The target here is a DUF732 domain-containing protein from Mycobacteriaceae, and the binder is a nanobody. Residues in both chains are numbered sequentially along the sequences shown, so nanobody positions may differ from those in antibody numbering schemes.

Target sequence: MKRLIAGSALALAACGMTAGTANAEPAGSSTQDTTFFRLLTTPDDDGFFITVTNPSLLRTQGLAVCQRMDNGMDGLDAVYGMMADGPYPWDTANSISSAAVVAYCPEHLQD

Starting nanobody: QVQLVESGGGLVQAGGSLRLSCAASGSTAITIQSGWYRQAPGKQRELVATINILGITNYADSVKGRFTISRDNAKNTVYLQMNSLKPEDTAVYYCRHLLYEDGEIVDYWGQGTQVTVSS

A model of the two together, with the target as the first chain:
């Protein structure tokens, strides 16, 4: 059973293994990062997806979403924060914020 | 494994209201997005409303102001409140859950519930 994800973002960590001495992935989780970038780069029903040009920055911005929600922000406020951080247009901020919650802080959404 | 159980459809007169419910059972997977789609005979299935993991909603233009999607995360249930119903809203309504399950993004669809709006 094979699930091929056509996207350079999902290969970022794997492609860097030999060059980066497997060093770069912060302790967070390569599984969490894989989920985050997979969600960002998988086209939605309208064909929208994120092209990842700076994965380290996006990861940091995604983790900030979780921190804002840990501090009591709701999802809409987190998206507004993401819009300001980029700056990002609405659809991009929504996609990044949604992916971050799924990947890094799902406890905010379901018990 | 995941089962979506839809309810709330039926026959209603124009101008009336219905509330559709869709309960998800059988999985602890993360629900990325939930939504309602509809299909009238001979037509393609169309988006009606979605609500994502952050609670952000999107609506088809034809239903804005009349329909409201909502979610109860504790019950794993998504709702569609349908007000000011028109004959053109007649369709089979399907709920959809997009889940992140074991490293994969997986679609689940309900069986559909008939909504019929008479004049």
């Amino acid at each position: 059973m094979k699930r091929l994800i056509a996207g350079s973002a999902l290969a970022l960590a794997a492609c860097g293994m030999t060059a980066g001495t497997a060093n770069a992935e912060p302790a967070g989780s390569s599984t969490q990062d894989t989920t985050f970038f997979r969600l960002l780069t998988t086209p939605d029903d309208d064909g929208f997806f994120i092209t990842v040009t700076n994965p380290s920055l996006l990861r940091t911005q995604g983790l900030a979403v979780c921190q804002r929600m840990d501090n009591g922000m709701d999802g809409l406020d987190a998206v507004y924060g993401m819009m300001a951080d980029g700056p990002y247009p609405w659809d991009t901020a929504n996609s990044i914020s949604s992916a971050a919650v799924v990947a890094y802080c799902p406890e905010h959404l379901q018990d | 494994q995941v089962q979506l159980v839809e309810s709330g459809g039926g026959l209603v007169q124009a101008g009336g209201s219905l509330r559709l419910s869709c309960a998800a059972s059988g999985s602890t997977a993360i629900t990325i997005q939930s939504g309602w789609y509809r299909q009238a005979p001979g037509k393609q299935r169309e988006l009606v409303a979605t609500i994502n993991i952050l609670g952000i909603t999107n609506y088809a233009d034809s239903v804005k102001g009349r329909f409201t999607i909502s979610r109860d995360n504790a019950k794993n249930t998504v709702y569609l409140q349908m007000n000011s119903l028109k004959p053109e809203d007649t369709a089979v309504y399907y709920c959809r859950h997009l889940l992140y399950e074991d490293g994969e993004i997986v679609d689940y669809w309900g069986q559909g519930t008939q909504v019929t709006v008479s004049s």

In the starting model, the nanobody lay across several target helices and one acidic loop. CDR1 and CDR2 covered the helical side. I30 sat against target V102 and P106, I53 against S98, V101, V102 and L109, L54 against G75, S97, S98 and V101, and I56 against V79 and W90. Among these greasy contacts, N52 hydrogen-bonded to target N94 and S98, and the framework residue N73 to the backbone of L109. CDR3 covered the other side: Y100 hydrogen-bonded to target T35 and rested on T35 and L39, I105 sat on L39 and T42, and the backbone of G103 hydrogen-bonded to R38. R96 formed a salt bridge with D45 in the loop, and the framework residue Y37 hydrogen-bonded to the same aspartate.

All structures and outcomes below are computed, scored from predicted models of the interface, and none has been tested in the lab. Each mutant was compared with the parent sequence, meaning the best design up to that point.

The first mutant carried I56F in CDR2. I56 rested on target V79 and W90, a small greasy patch between helices. The swap was predicted to impair binding severely, so the parent sequence stayed as it was. The model found no reliable placement for F56. The ring is still greasy but larger than isoleucine, so a lack of room is a likely reason.

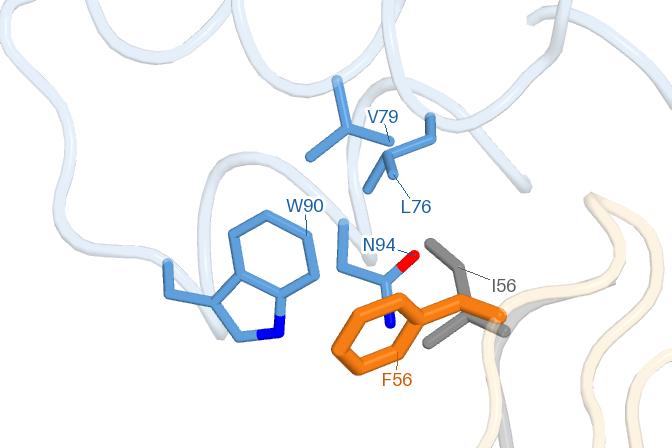
Close-up of I56F with target residues L76, V79, W90 and N94; the old side chain is gray, the new one orange and the target's residues blue. The close-ups each come from a single predicted structure, whose polar contacts are dashed; the text goes by what most predictions agree on, which may be fewer bonds.

The next mutant combined I30L and T31L in CDR1 with E104K in CDR3. I30 lay on target V102 and P106, T31 had no lasting contact with the target, and E104 only grazed R38. By the score, the triple mutant was far inferior, and it was dropped. None of the three new side chains was placed reliably. E104K puts a positive charge near the positive R38, which may have hurt, but the swaps were not separated and the blame cannot be assigned.

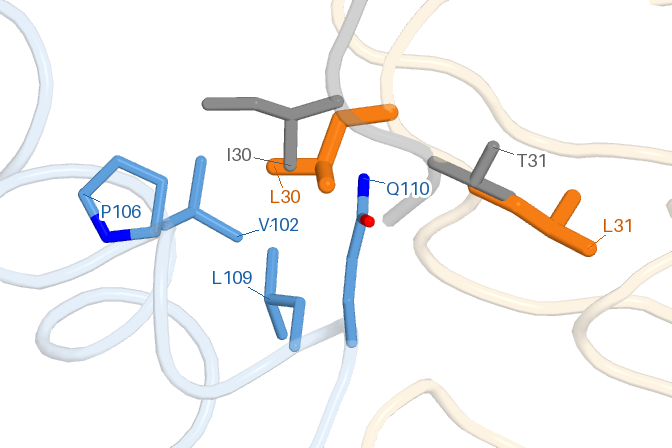
Close-up of I30L and T31L with target residues V102, P106, L109 and Q110.

L98R changed a CDR3 leucine that had no steady partner on the target. This mutant was superior by the score and became the new parent sequence. R98 formed a salt bridge with target D45, and elsewhere E104 paired with R38. I56 lost its contact with V79 and N73 its hydrogen bond to the L109 backbone, so the gain came at some cost. The likely reason is charge: an arginine suits an acidic loop better than an idle leucine does.

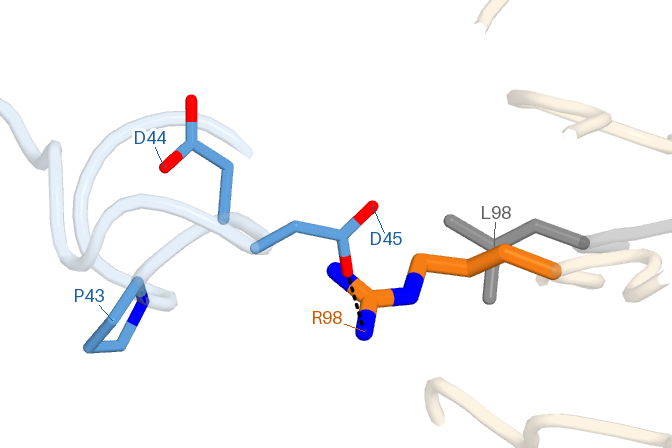
Close-up of L98R with target residues P43, D44 and D45.

N52R came next, in CDR2. N52 hydrogen-bonded to target N94 and S98. The mutant was predicted to bind more weakly, and the parent sequence was kept. R52 reached a different partner, making a salt bridge with D44, while the hydrogen bonds to N94 and S98 were gone. Apparently the new charge pair did not make up for the lost polar contacts.

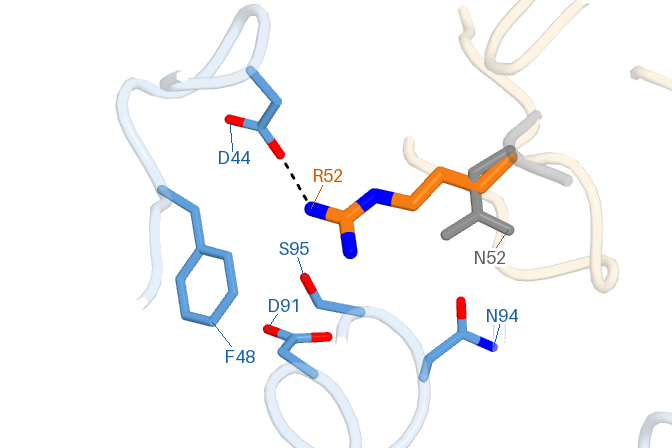
Close-up of N52R with target residues D44, F48, D91, N94 and S95, the old binder laid onto the new pose.

In CDR1, I32L replaced an isoleucine that touched target V102. The predicted effect was close to nil, and the swap was not carried forward. L32 kept V102 and added L39. The two side chains are equally greasy and the same size, which fits so small a change.

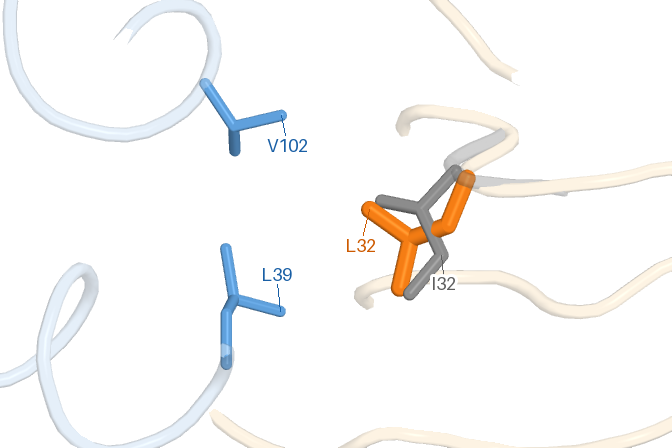
Close-up of I32L with target residues L39 and V102.

Another triple mutant joined I30W and Q33K in CDR1 with N52L in CDR2. In the parent sequence I30 touched target V102 and L109, Q33 only brushed D45, and N52 held its hydrogen bonds to N94 and S98. Overall the score hardly moved, and the parent sequence stood. W30 kept L109 but not V102, K33 formed salt bridges with D44 and D46, and L52 rested on N94, S95 and S98. Meanwhile Y37 and R96 both lost their contacts with D45. Gains and losses may have cancelled, though the model cannot say how much each swap contributed.

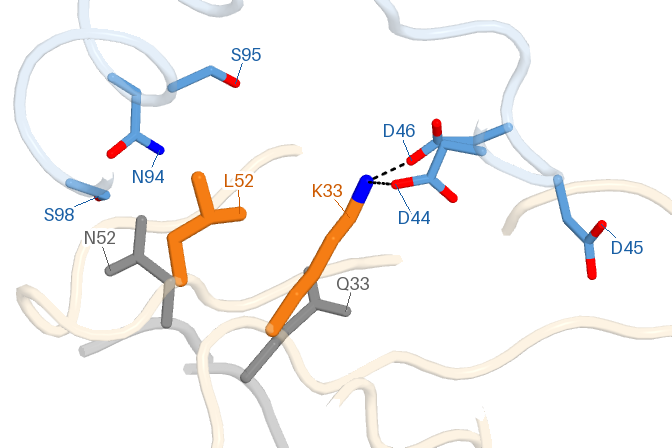
Close-up of N52L and Q33K with target residues D44, D45, D46, N94, S95 and S98.

I32H returned to the CDR1 isoleucine on V102. This time the mutant was far inferior by the score, and it was set aside. H32 touched L39 and V102, the same pair that L32 had touched, so the list of neighbours does not explain the drop. Histidine is more polar than isoleucine or leucine, which probably suits this greasy spot poorly. N52 also lost its hydrogen bond to S98.

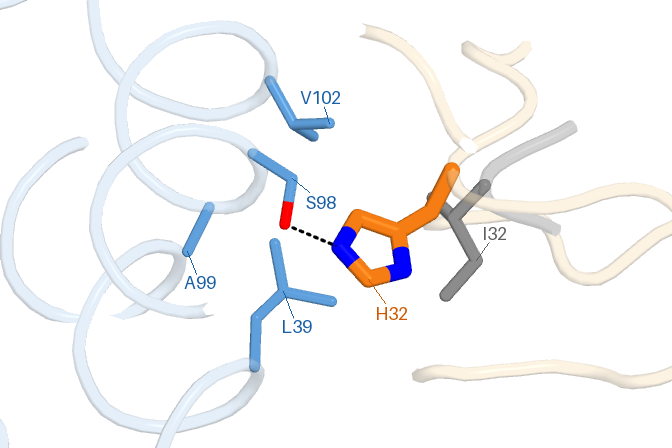
Close-up of I32H with target residues L39, S98, A99 and V102.

I53V trimmed a CDR2 side chain that rested on target S98, V102 and L109. The mutant was predicted to bind much more tightly, and it became the parent sequence. V53 touched the same three residues, while I32 gained L39 and I56 regained V79. The direct contacts do not account for so large a gain; a slightly smaller side chain may simply have let its surroundings settle better.

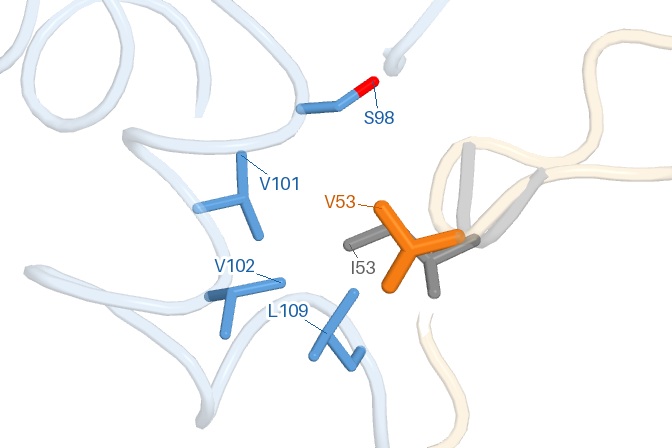
Close-up of I53V with target residues S98, V101, V102 and L109.

Three CDR3 swaps were then made together: Y100T, G103S and I105L. Y100 hydrogen-bonded to target T35 and rested on T35, R38 and L39; G103 lightly touched R38; I105 sat on L39 and T42. The predicted effect was strongly negative, and the parent sequence remained. T100 kept only a faint touch on V102, S103 took up a hydrogen bond to T35, and L105 held the same two neighbours as before. The loss of the large tyrosine's contacts is a plausible cause, but the three swaps were never separated.

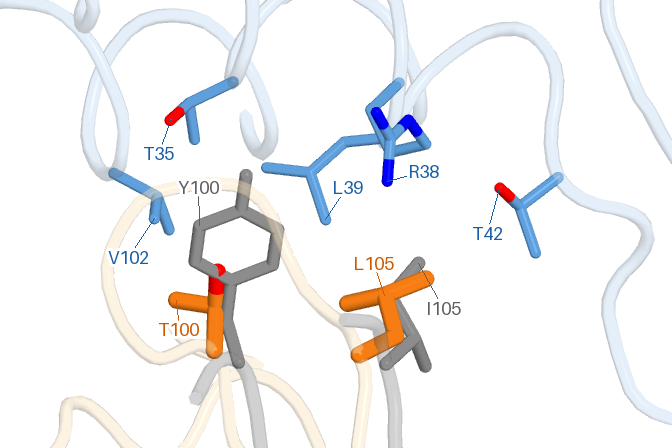
Close-up of I105L and Y100T with target residues T35, R38, L39, T42 and V102.

D107T removed a negative charge near the end of CDR3, where D107 sat close to target D45, itself negative. The mutant scored about level with the parent sequence, which was retained. T107 made no steady contact. R98 let go of its salt bridge with D45 and hydrogen-bonded to the backbone of P43 instead. Relief from like charges may have been offset by the loss of that salt bridge.

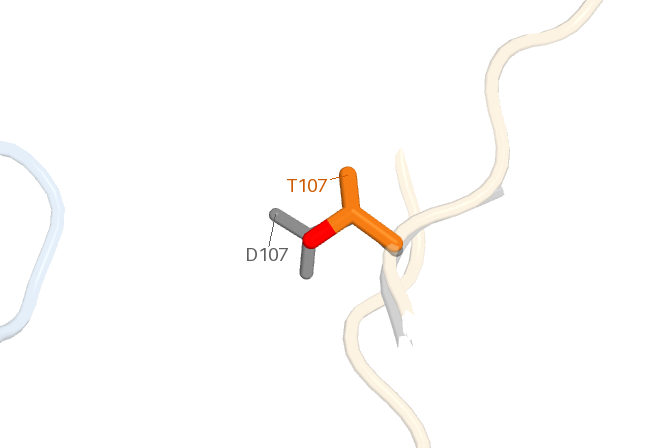
Close-up of D107T, with no target residue close enough to be drawn.

Y100L tested the CDR3 tyrosine on its own. Y100 hydrogen-bonded to target T35 and rested on T35, R38 and L39. No real difference was predicted, and the swap was not adopted. L100 touched only T35, so the model lost several contacts at little cost. Leucine is still a sizeable greasy side chain, and that may have been enough here.

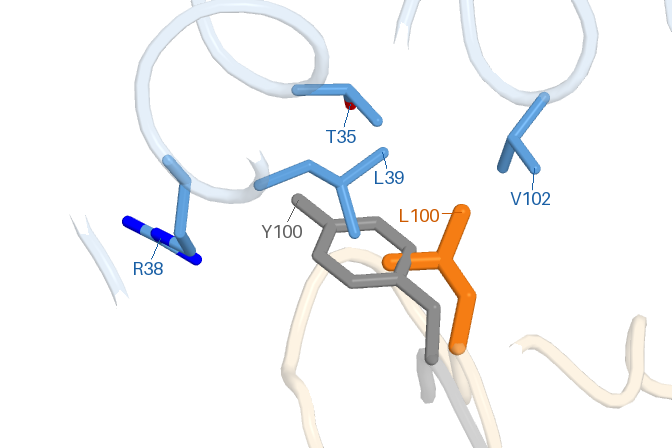
Close-up of Y100L with target residues T35, R38, L39 and V102.

G103D placed an acid at the CDR3 glycine that lightly touched target R38. Its predicted effect was negligible, and the parent sequence was left unchanged. D103 hydrogen-bonded to R38 through its backbone, not its side chain. The added negative charge therefore had no listed contact of its own, in keeping with the flat result.

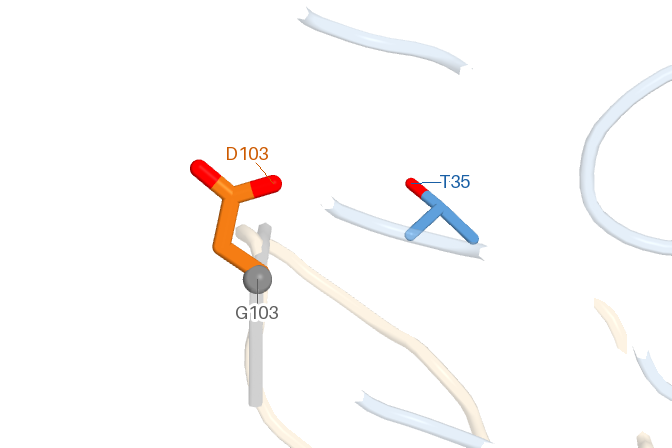
Close-up of G103D with target residue T35.

V53W went back to the CDR2 valine resting on target S98, V102 and L109. Binding was predicted to be badly impaired, and the mutant was discarded. The model could not place W53 with any confidence. Tryptophan is much bulkier than valine, so crowding is the likely explanation.

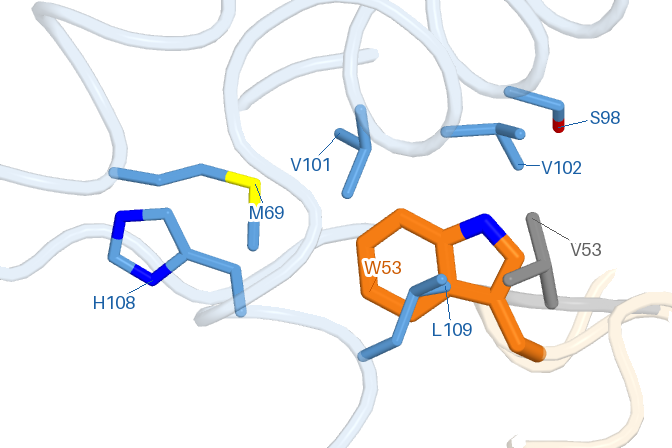
Close-up of V53W with target residues M69, S98, V101, V102, H108 and L109.

The following mutant combined Q33L in CDR1 with L99V and D107T in CDR3. Q33 only brushed target D45, L99 had no steady contact, and D107 sat near D45 with the same charge. Together the swaps were predicted to improve binding, and all three entered the parent sequence. The contacts explain little of this: L33 still only brushed D45, and neither V99 nor T107 gained a steady partner. R98 again traded its D45 salt bridge for a hydrogen bond to the P43 backbone. Since D107T alone had made no real difference in the same parent sequence, the gain seems to need Q33L, L99V or some combination; which one is unknown.

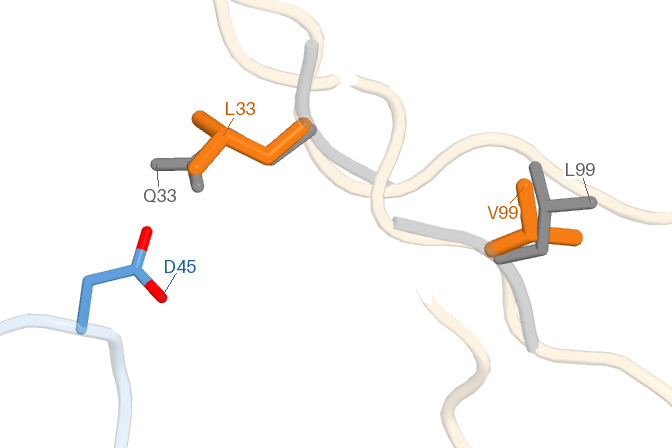
Close-up of Q33L and L99V with target residue D45.

Next came L54R in CDR2 with R98L and I105V in CDR3. L54 lay against target G75, S97, S98 and V101, R98 hydrogen-bonded to the P43 backbone, and I105 rested on L39 and T42. This mutant was far inferior by the score, and the parent sequence held. None of the three new side chains had a trustworthy placement. A positive charge at position 54, among mostly small and greasy neighbours, may have contributed, but this mutant alone cannot show it.

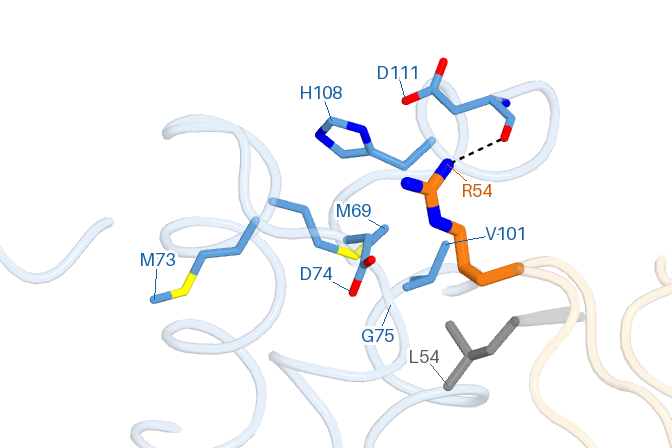
Close-up of L54R with target residues M69, M73, D74, G75, V101, H108 and D111.

L54K put a positive charge at the same CDR2 position without other changes. The leucine's neighbours were again target G75, S97, S98 and V101. A much weaker binder was predicted, and the swap was rejected. K54 could not be placed reliably either. Here the loss belongs to a single swap, and the likely reason is that a charged side chain replaced a greasy one in a snug, largely uncharged site.

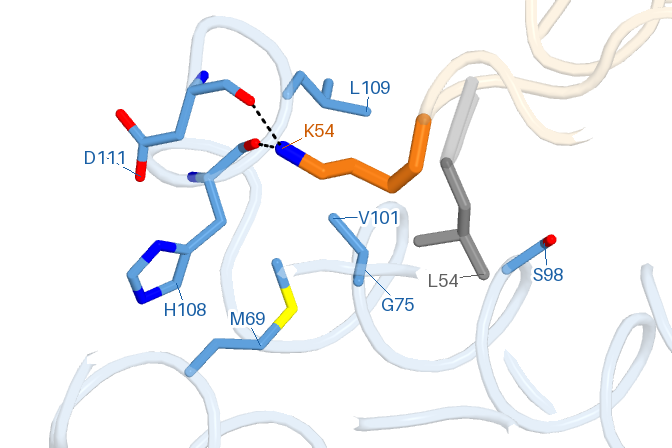
Close-up of L54K with target residues M69, G75, S98, V101, H108, L109 and D111.

Another combination brought together L33K in CDR1, N58D in CDR2 and Y100L in CDR3. L33 only brushed target D45, N58 had no steady contact, and Y100 hydrogen-bonded to T35 while resting on T35 and L39. The mutant came out roughly even with the parent sequence and was not kept. K33 formed a salt bridge with D44, D58 stayed without a partner, and L100 touched only T35. R98 moved to the backbone of T42 and also lay against D44. The new charge pair may have balanced the thinner contact at position 100, but the swaps cannot be told apart.

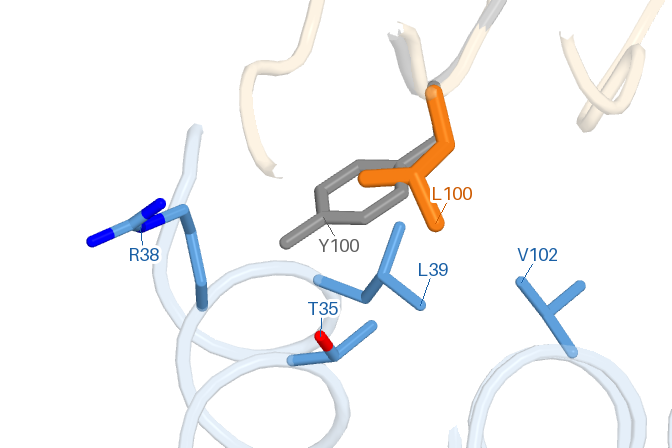
Close-up of Y100L with target residues T35, R38, L39 and V102.

V53E put an acid at the CDR2 valine that rested on target S98, V102 and L109. The predicted effect was strongly negative, and the parent sequence was retained. E53 touched all three of those residues and even added a hydrogen bond to S98, so the contacts alone would not have foretold the drop. The likely cost is that of holding a negative charge against greasy V102 and L109.

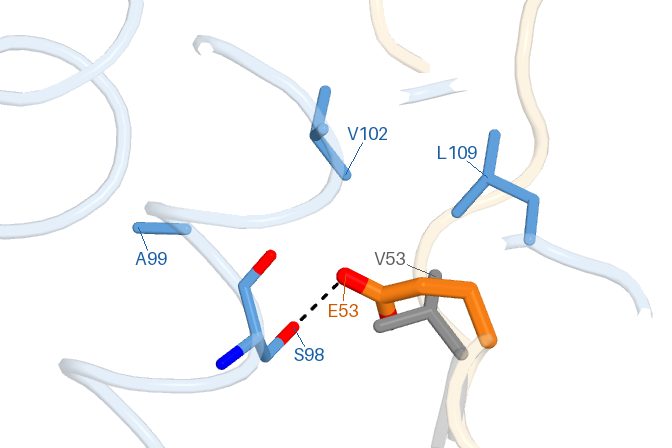
Close-up of V53E with target residues S98, A99, V102 and L109.

The best design overall was therefore the starting nanobody with Q33L, I53V, L98R, L99V and D107T, predicted to bind far more tightly than the start.

Final nanobody: QVQLVESGGGLVQAGGSLRLSCAASGSTAITILSGWYRQAPGKQRELVATINVLGITNYADSVKGRFTISRDNAKNTVYLQMNSLKPEDTAVYYCRHRVYEDGEIVTYWGQGTQVTVSS

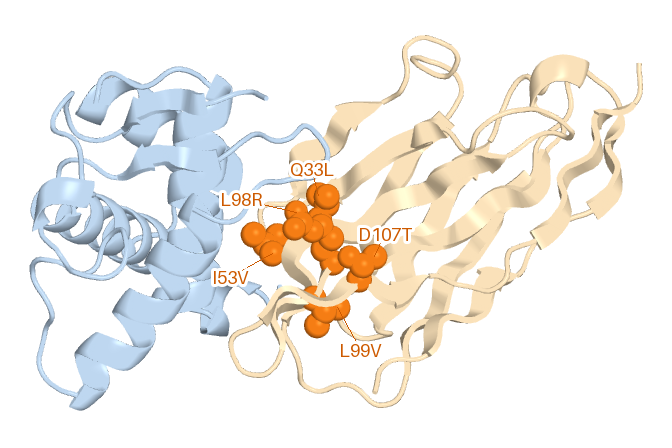
The whole final complex, with the target in pale blue, the binder in pale orange and the side chains that differ from the start as orange spheres.

The predictions favor a binder that sets a well-fitted greasy surface from CDR1 and CDR2 against the target's helices, with CDR3 reaching over to T35, R38, L39 and the acidic loop. Position 53 appears the most sensitive to size and charge: it wants a compact greasy side chain. Valine scored far better than isoleucine, while tryptophan and glutamate were both far worse than valine. Position 54 wants to stay leucine or something similarly greasy, since lysine alone was predicted to be very damaging and the mutant containing arginine also failed. Position 56 has room for isoleucine against V79 and W90 but apparently not for phenylalanine. Position 32 accepts isoleucine or leucine, and histidine is best avoided.

Polar contacts need to fit their surroundings. Asparagine at position 52 suits N94 and S98, and arginine there was predicted to be worse despite its new salt bridge. Leucine at 52 appeared only in a mutant that broke even, so its own effect is unclear. Near the acidic loop, arginine at position 98 was favored over leucine, whether it met D45 or the backbone of P43. Lysine at position 33 found acidic partners twice, yet neither mutant carrying it improved overall, so a new salt bridge is no guarantee of a better score.

Other parts of CDR3 look more forgiving or remain unresolved. Tyrosine at position 100 can apparently give way to leucine at little cost; threonine there was tried only in a failed combination. Position 103 tolerated aspartate. Changes at positions 30, 104 and 105 were tested only alongside others, so the safest reading is to keep the residues already there. Overall, the predictions advise against charge or extra bulk in the greasy CDR2 contacts, and against judging a swap by its contact list alone.